The target was a DUF2285 domain-containing protein from Pseudomonadota, possibly a single domain of it: MQVPVELDPDVADEAPSGPTITAYDEQHYVTYMRLLDASRDEADWTEAARIILHRDPATEEARTRHCWESHLARAQWLSKGGYRWILEQAIRKGL

The starting binder was a nanobody (VHH): QVQLVESGGGLVQAGGSLRLSCAASGRTSSVDAYGWFRQAPGKEREIVGAIFLRQGVIYYADSVRGRVTISRDYAQNTVYLQMNSLKPEDTAVYYCAAITLVPLAGTDELDVLAYWGQGTQVTVSS

Predicted structure:
């Protein structure tokens, strides 16, 4: 897919949670990789949210925590199963 | 349209190594991933691994993890599968696929298109 990728795109309050990969996911793969890096490095989620998601937990903690948790969960799903899903679809839909 | 030609297959003894090549041509700028797959006689085609180009991620199936390496030569538009410590169970036709993610009409989901090569036979003797 040839969708332009921004390095630091606007982030929705909630990441996708369905079993298929979306255009939002393609547009945010850099965001997802940064979240995985931060999680692996055991970074403080409030600092990561401020830097990566451009959200201030001091002003809206619950909304910011949800944004963080949903995007991290999505990134983890993509890294563990999402790439496999793409490959499984290639087999099933083969040209 | 993407055209793929696999090469490098052949007969090798158990414990040996082979390097497979996949030369890509055509509209390769739209490709999101190159995958290696295999199909043994009487079995379904299965994943070996893939390189996802924008993300720089290389995925390996559990059955081959640690024994295979995927790499790419950008100048020659070629993807490689290095296979080591080969076992008789690795005997199969190996296929390269070029994978493109496209919008699925009426949704925010992506569909998967794949262009396949004709395959190269790998036979591992005991």
């Amino acid at each position: 897919m040839q969708v332009p990728v921004e390095l630091d795109p606007d982030v929705a309050d909630e990441a996708p949670s369905g079993p298929t990969i979306t255009a939002y996911d393609e547009q945010h793969y850099v965001t997802y990789m940064r979240l995985l890096d931060a999680s692996r490095d055991e970074a403080d989620w409030t600092e990561a949210a401020r830097i990566i998601l451009h959200r201030d937990p001091a002003t809206e903690e619950a909304r910011t925590r949800h944004c963080w948790e949903s995007h991290l969960a999505r990134a983890q799903w993509l890294s563990k199963g999402g790439y496999r899903w793409i490959l499984e679809q290639a087999i099933r839909k083969g040209l | 349209q993407v055209q793929l030609v696999e090469s490098g297959g052949g007969l090798v003894q158990a414990g040996g190594s082979l390097r497979l090549s996949c030369a890509a041509s055509g509209r390769t700028s739209s490709v999101d991933a190159y995958g290696w797959f295999r199909q043994a006689p009487g079995k379904e085609r299965e994943i070996v691994g893939a390189i996802f180009l924008r993300q720089g991620v290389i995925y390996y199936a559990d059955s081959v993890r640690g024994r295979v390496t995927i790499s790419r030569d950008y100048a020659q538009n070629t993807v490689y599968l290095q296979m080591n410590s080969l076992k008789p169970e690795d005997t199969a036709v190996y296929y390269c696929a070029a994978i493109t993610l496209v919008p699925l009409a009426g949704t925010d989901e992506l569909d998967v298109l794949a262009y396949w090569g004709q395959g190269t036979q790998v036979t591992v003797s005991s």

Residues are numbered sequentially along each chain, not by an antibody scheme. All structures and effects on binding are computed estimates, and none was measured.

The site combined a helical stretch of the target around Tyr83, Ile86, Leu87, Ala90 and Ile91, a second helical patch around Glu26 and Tyr29, and loops at the N-terminus and at Ile21 and Thr22. The nanobody's framework residues Phe37, Ile47 and Trp116 covered the first stretch together with CDR2 and CDR3, and CDR3 also ran alongside target residues 20 to 23. Salt bridges joined binder Arg54 to target Glu26 and binder Asp111 to target Lys93. Each variant was compared with the template, the best design up to that point.

F52L, in CDR2, ranked higher than the starting design and became the template. Phe52 had packed against target Tyr83, Ile86 and Leu87, whereas leucine kept only Tyr83. Binder Ile47 gained contact with target Arg84, but CDR3 lost its hydrogen bonds to target Thr20 and Ile21 and the contact of its Val112 with Ile86. The contacts do not explain the gain, although a smaller, more flexible hydrophobic side chain may have seated better against the helix.

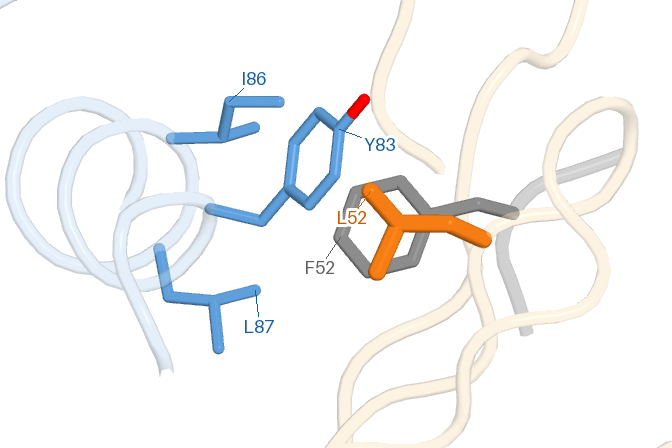
F52L beside target Tyr83, Ile86 and Leu87, with the old side chain in gray, the new one in orange and target residues in blue. These views use one predicted model apiece and draw its polar contacts as dashes; a bond that most other predictions lack is treated as absent in the text.

D32S, in CDR1, was predicted to diminish binding sharply. Asp32 had hydrogen-bonded to the backbone of target Met1 while lying near the like charge of target Glu26. Serine removed that repulsion, yet the variant could not be placed reliably on the target. The shorter side chain may have been unable to reach the N-terminus or support the loop.

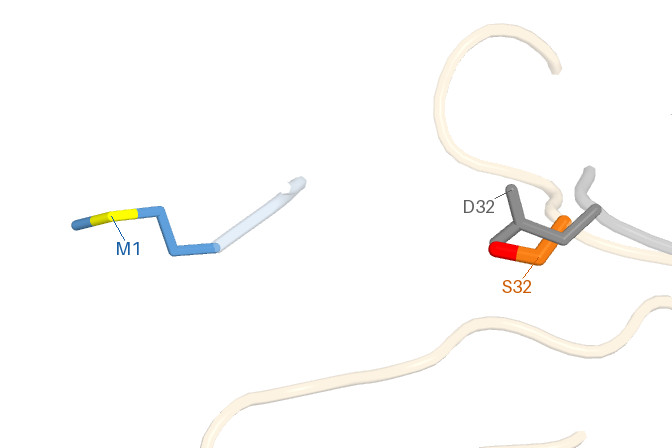
D32S near target Met1.

With L52V and T100L together, predicted binding was much weaker. Leu52 had rested on target Tyr83, while Thr100 in CDR3 had no persistent target contact. No dependable complex was obtained, and this variant alone could not separate the two edits.

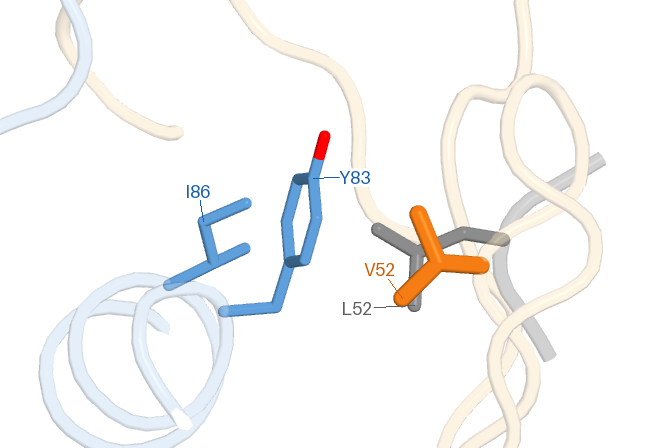
L52V with target Tyr83 and Ile86.

Y59H ranked lower than the template. Tyr59, in CDR2, had lain against target Gly81, Arg84 and Leu87 and hydrogen-bonded to Arg84. Histidine only grazed Arg84 and Leu87, and a regained contact between binder Val112 and target Ile86 did not compensate. The smaller, more polar ring probably lacked the reach and surface to cover this part of the helix.

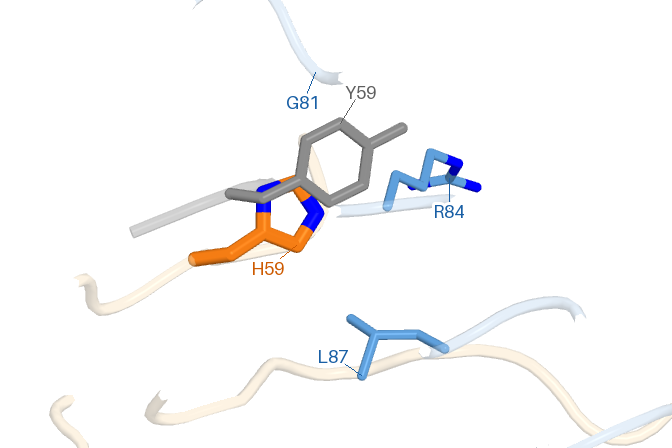
Y59H with target Gly81, Arg84 and Leu87.

R54Y combined with I99M ranked far lower, and its binding mode was uncertain. Arg54 had paired with target Glu26 and packed on Tyr29, while Ile99 in CDR3 had contacted target Ile86 and Ala90. Tyrosine cannot form that salt bridge, and methionine is longer and more flexible than isoleucine, so either edit could have contributed.

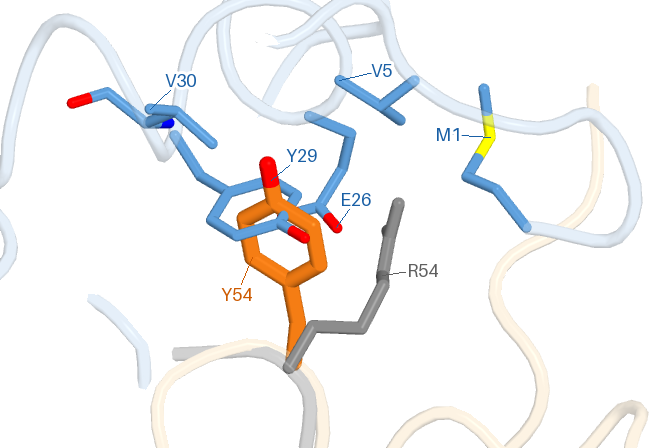
R54Y, laid onto the template's pose, with target Met1, Val5, Glu26, Tyr29 and Val30.

R54I, Y59W and D111E were together predicted to diminish binding greatly. The edits removed the charge facing target Glu26, replaced the tyrosine bonded to target Arg84 with a bulkier ring, and lengthened the acid paired with target Lys93. With three polar interactions altered and no reliable pose, the loss could not be assigned to one edit.

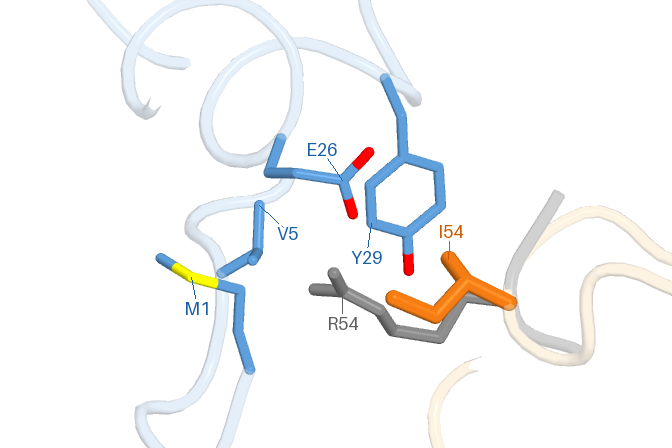
R54I, laid onto the template's pose, with target Met1, Val5, Glu26 and Tyr29.

Predicted binding was weaker for D32M with L101F. Met32 lost the hydrogen bond to target Met1 and only brushed Glu26, while Phe101 in CDR3 contacted target Glu26 and Ile86 as leucine had. Binder Ile47 shifted from target Arg84 to Ile91, and CDR3 regained its Ile21 backbone bond and the Val112 contact with Ile86. The lost Met1 bond may have mattered, but the pose survived, so its absence alone is unlikely to account for the larger drop with D32S.

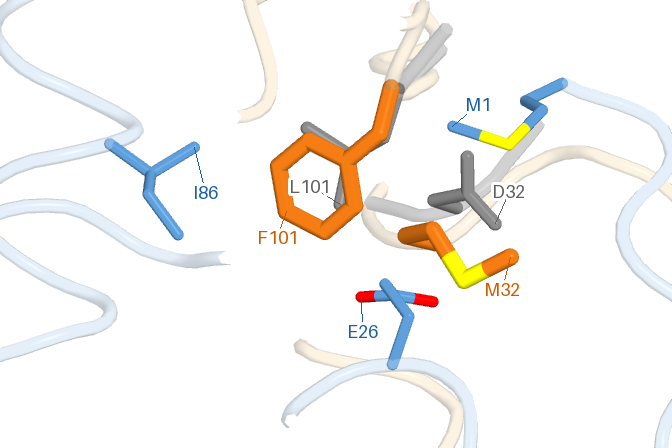
L101F and D32M with target Met1, Glu26 and Ile86.

S30G with V57I was predicted to boost binding, and both edits entered the template. Position 30, in CDR1, lay only lightly against target Met1 and Gln2 with either residue. In CDR2, Val57 had made no consistent contact in the template, whereas Ile57 packed on target Tyr83, and nearby Gln55 gained a hydrogen bond to the same tyrosine. Better coverage of Tyr83 is a plausible explanation, though glycine may also have helped.

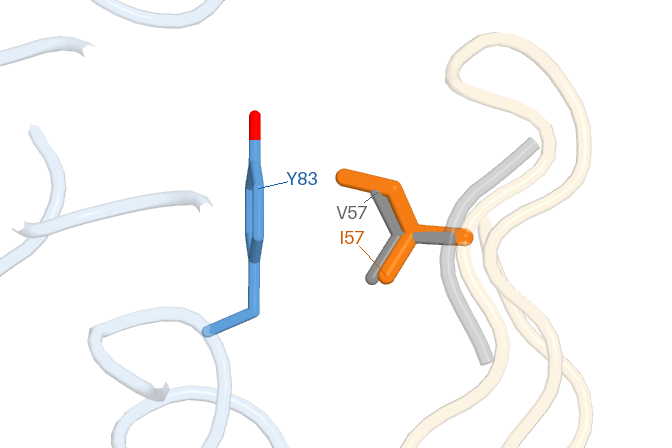
V57I with target Tyr83.

L52V on its own ranked far lower. Leu52 had packed on target Tyr83, and with valine the complex was no longer predicted with confidence. Valine is shorter and branches next to the backbone, so it probably filled this space less well than either leucine or phenylalanine. This edit could by itself account for the earlier drop with T100L.

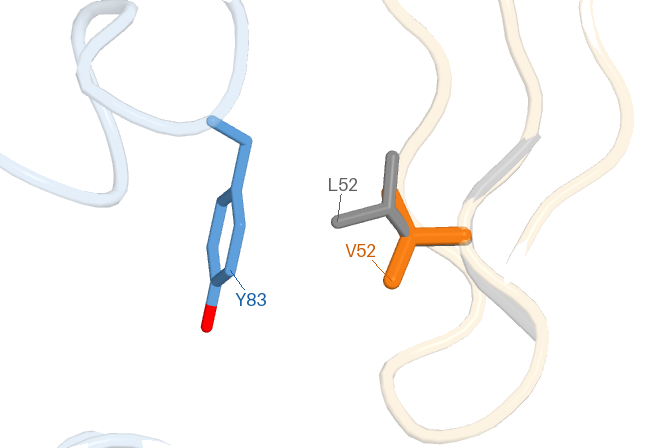
L52V, laid onto the template's pose, with target Tyr83.

L110Y, in CDR3, made predicted binding much weaker. Leu110 had nestled against target Ile21, Thr22 and Ala23, and the tyrosine variant had no well-defined pose. A large, rigid ring with a polar tip may not fit where CDR3 runs so close to the target backbone.

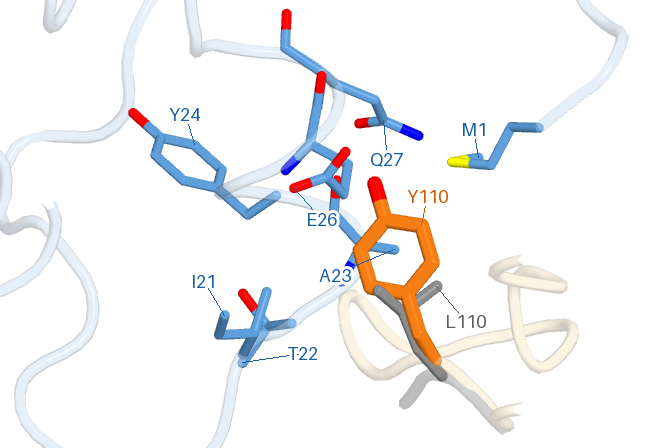
L110Y, laid onto the template's pose, with target Met1, Ile21, Thr22, Ala23, Tyr24, Glu26 and Gln27.

The combination of L52Q, Y59F and L110F also ranked far lower and could not be positioned confidently. It put a polar amide where leucine had met target Tyr83, removed the hydroxyl from the tyrosine bonded to target Arg84, and again placed a ring at position 110. Each is a plausible liability, but none was isolated.

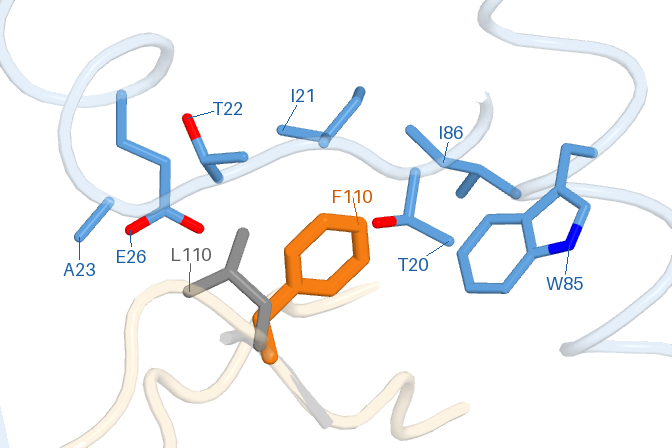
L110F with target Thr20, Ile21, Thr22, Ala23, Glu26, Trp85 and Ile86.

Predicted binding was stronger with L104I, which was carried forward. Neither leucine nor isoleucine at this CDR3 position touched the target consistently. Binder Asp108, however, gained hydrogen bonds to target Thr22 and the backbone of Tyr24. The effect was probably indirect, with the branched isoleucine favoring a loop shape that presented Asp108 better.

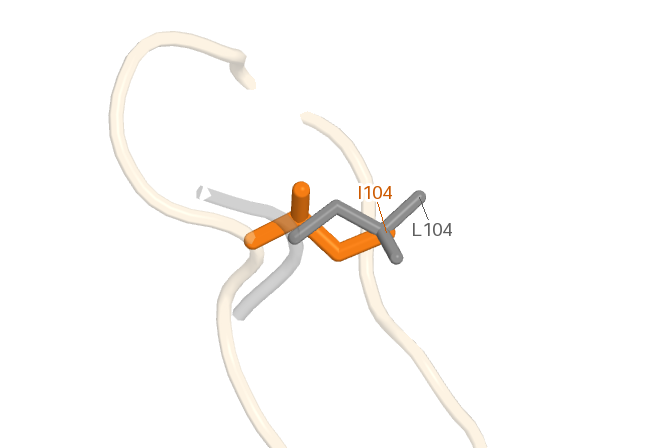
L104I, with no target residue close enough to be drawn.

L52V, T100L and L113E together were predicted to diminish binding substantially. Here Val52 still contacted target Tyr83, Leu100 just reached target Met1, and position 113 in CDR3 remained without a stable contact. Binder Arg54 gained packing on target Val5. These contacts do not explain the loss, but it agreed with the other variants containing L52V.

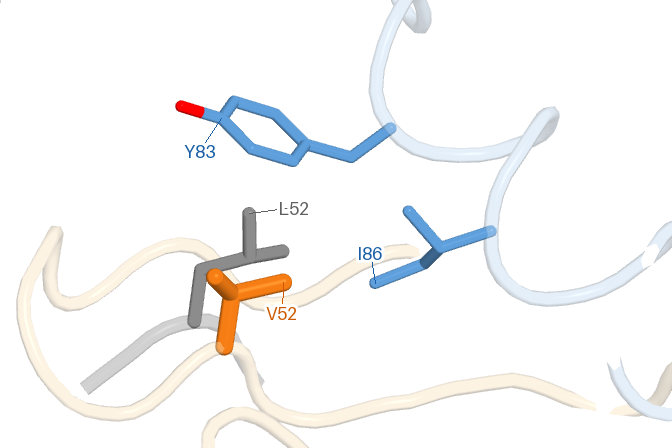
L52V with target Tyr83 and Ile86.

D32L, D108H and A114M gave much weaker predicted binding and no trustworthy pose. Asp32 had bonded to target Met1, Asp108 to target Thr22, Ala23 and Tyr24, and Ala114 had sat against target Ala90. Leucine offers no side-chain hydrogen bond, histidine is bulkier than aspartate, and methionine could crowd a close contact between two alanines. Their separate effects remained unknown.

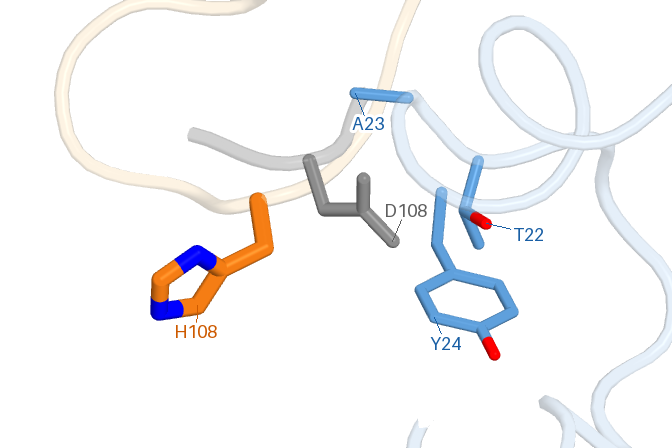
D108H with target Thr22, Ala23 and Tyr24.

I58L, D108Q and L113E ranked higher as a set and were all retained. Positions 58 and 113 had no lasting target contact before or after. Gln108 kept the hydrogen bonds to the backbone of target Ala23 and Tyr24 but lost the contacts with Thr22. Binder Arg54 gained packing on target Val5 and lost its salt bridge with Glu26. The contacts give no clear reason for the gain, although they suggest that neither this salt bridge nor a negative charge at 108 was essential.

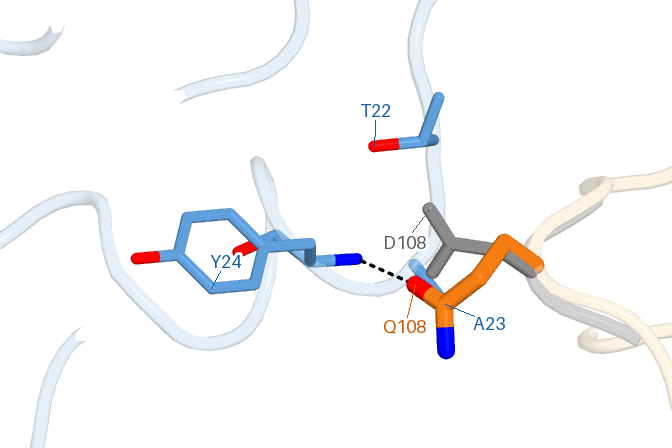
D108Q with target Thr22, Ala23 and Tyr24.

S29P with L110V ranked far lower, leaving the pose unresolved. Ser29, in CDR1, had only skimmed target Met1, whereas Leu110 had packed on target Ile21, Thr22 and Ala23. Valine may have been too short for that surface, or proline may have distorted CDR1.

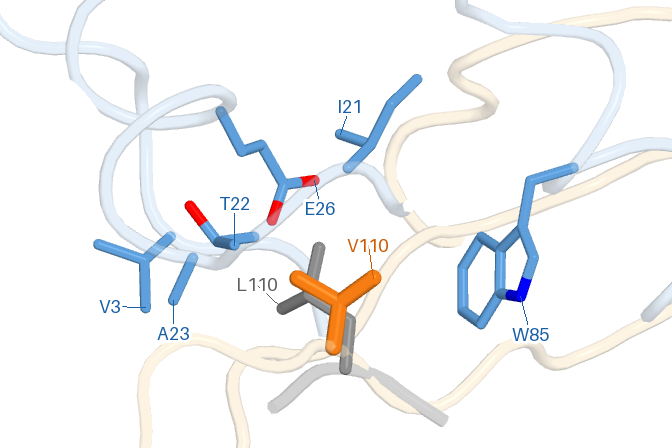
L110V with target Val3, Ile21, Thr22, Ala23, Glu26 and Trp85.

The best design carried S30G, F52L, V57I, I58L, L104I, D108Q and L113E. It ranked far higher than the starting nanobody, and its interface was predicted with confidence.

Its sequence was: QVQLVESGGGLVQAGGSLRLSCAASGRTSGVDAYGWFRQAPGKEREIVGAILLRQGILYYADSVRGRVTISRDYAQNTVYLQMNSLKPEDTAVYYCAAITLVPIAGTQELDVEAYWGQGTQVTVSS

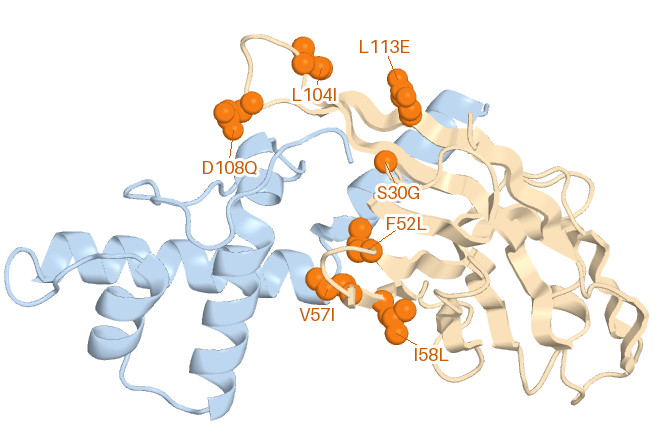
The final complex, with the target in pale blue, the binder in pale orange and the side chains that differ from the start as orange spheres.

Overall, the predictions favored broad hydrophobic coverage of the target helix from Tyr83 to Gly94. Binder Leu52 and Ile57 covered Tyr83, with Gln55 adding a hydrogen bond, and Tyr59 spanned Arg84 and Leu87. Binder Phe37, Ile47, Ala50, Ile99, Leu101, Val112, Ala114 and Trp116 completed this surface, although none was varied alone. In CDR3, the favored arrangement had Leu110 against target residues 21 to 23, Gln108 bonded to the adjoining backbone, Asp111 paired with target Lys93, and isoleucine at 104, away from the interface. Binder Asp32 and Arg54 remained near the target's N-terminus and Glu26, and no variant replacing either ranked higher. The clearest substitutions to avoid, each predicted to weaken binding on its own, were valine at 52, tyrosine at 110, serine at 32 and histidine at 59.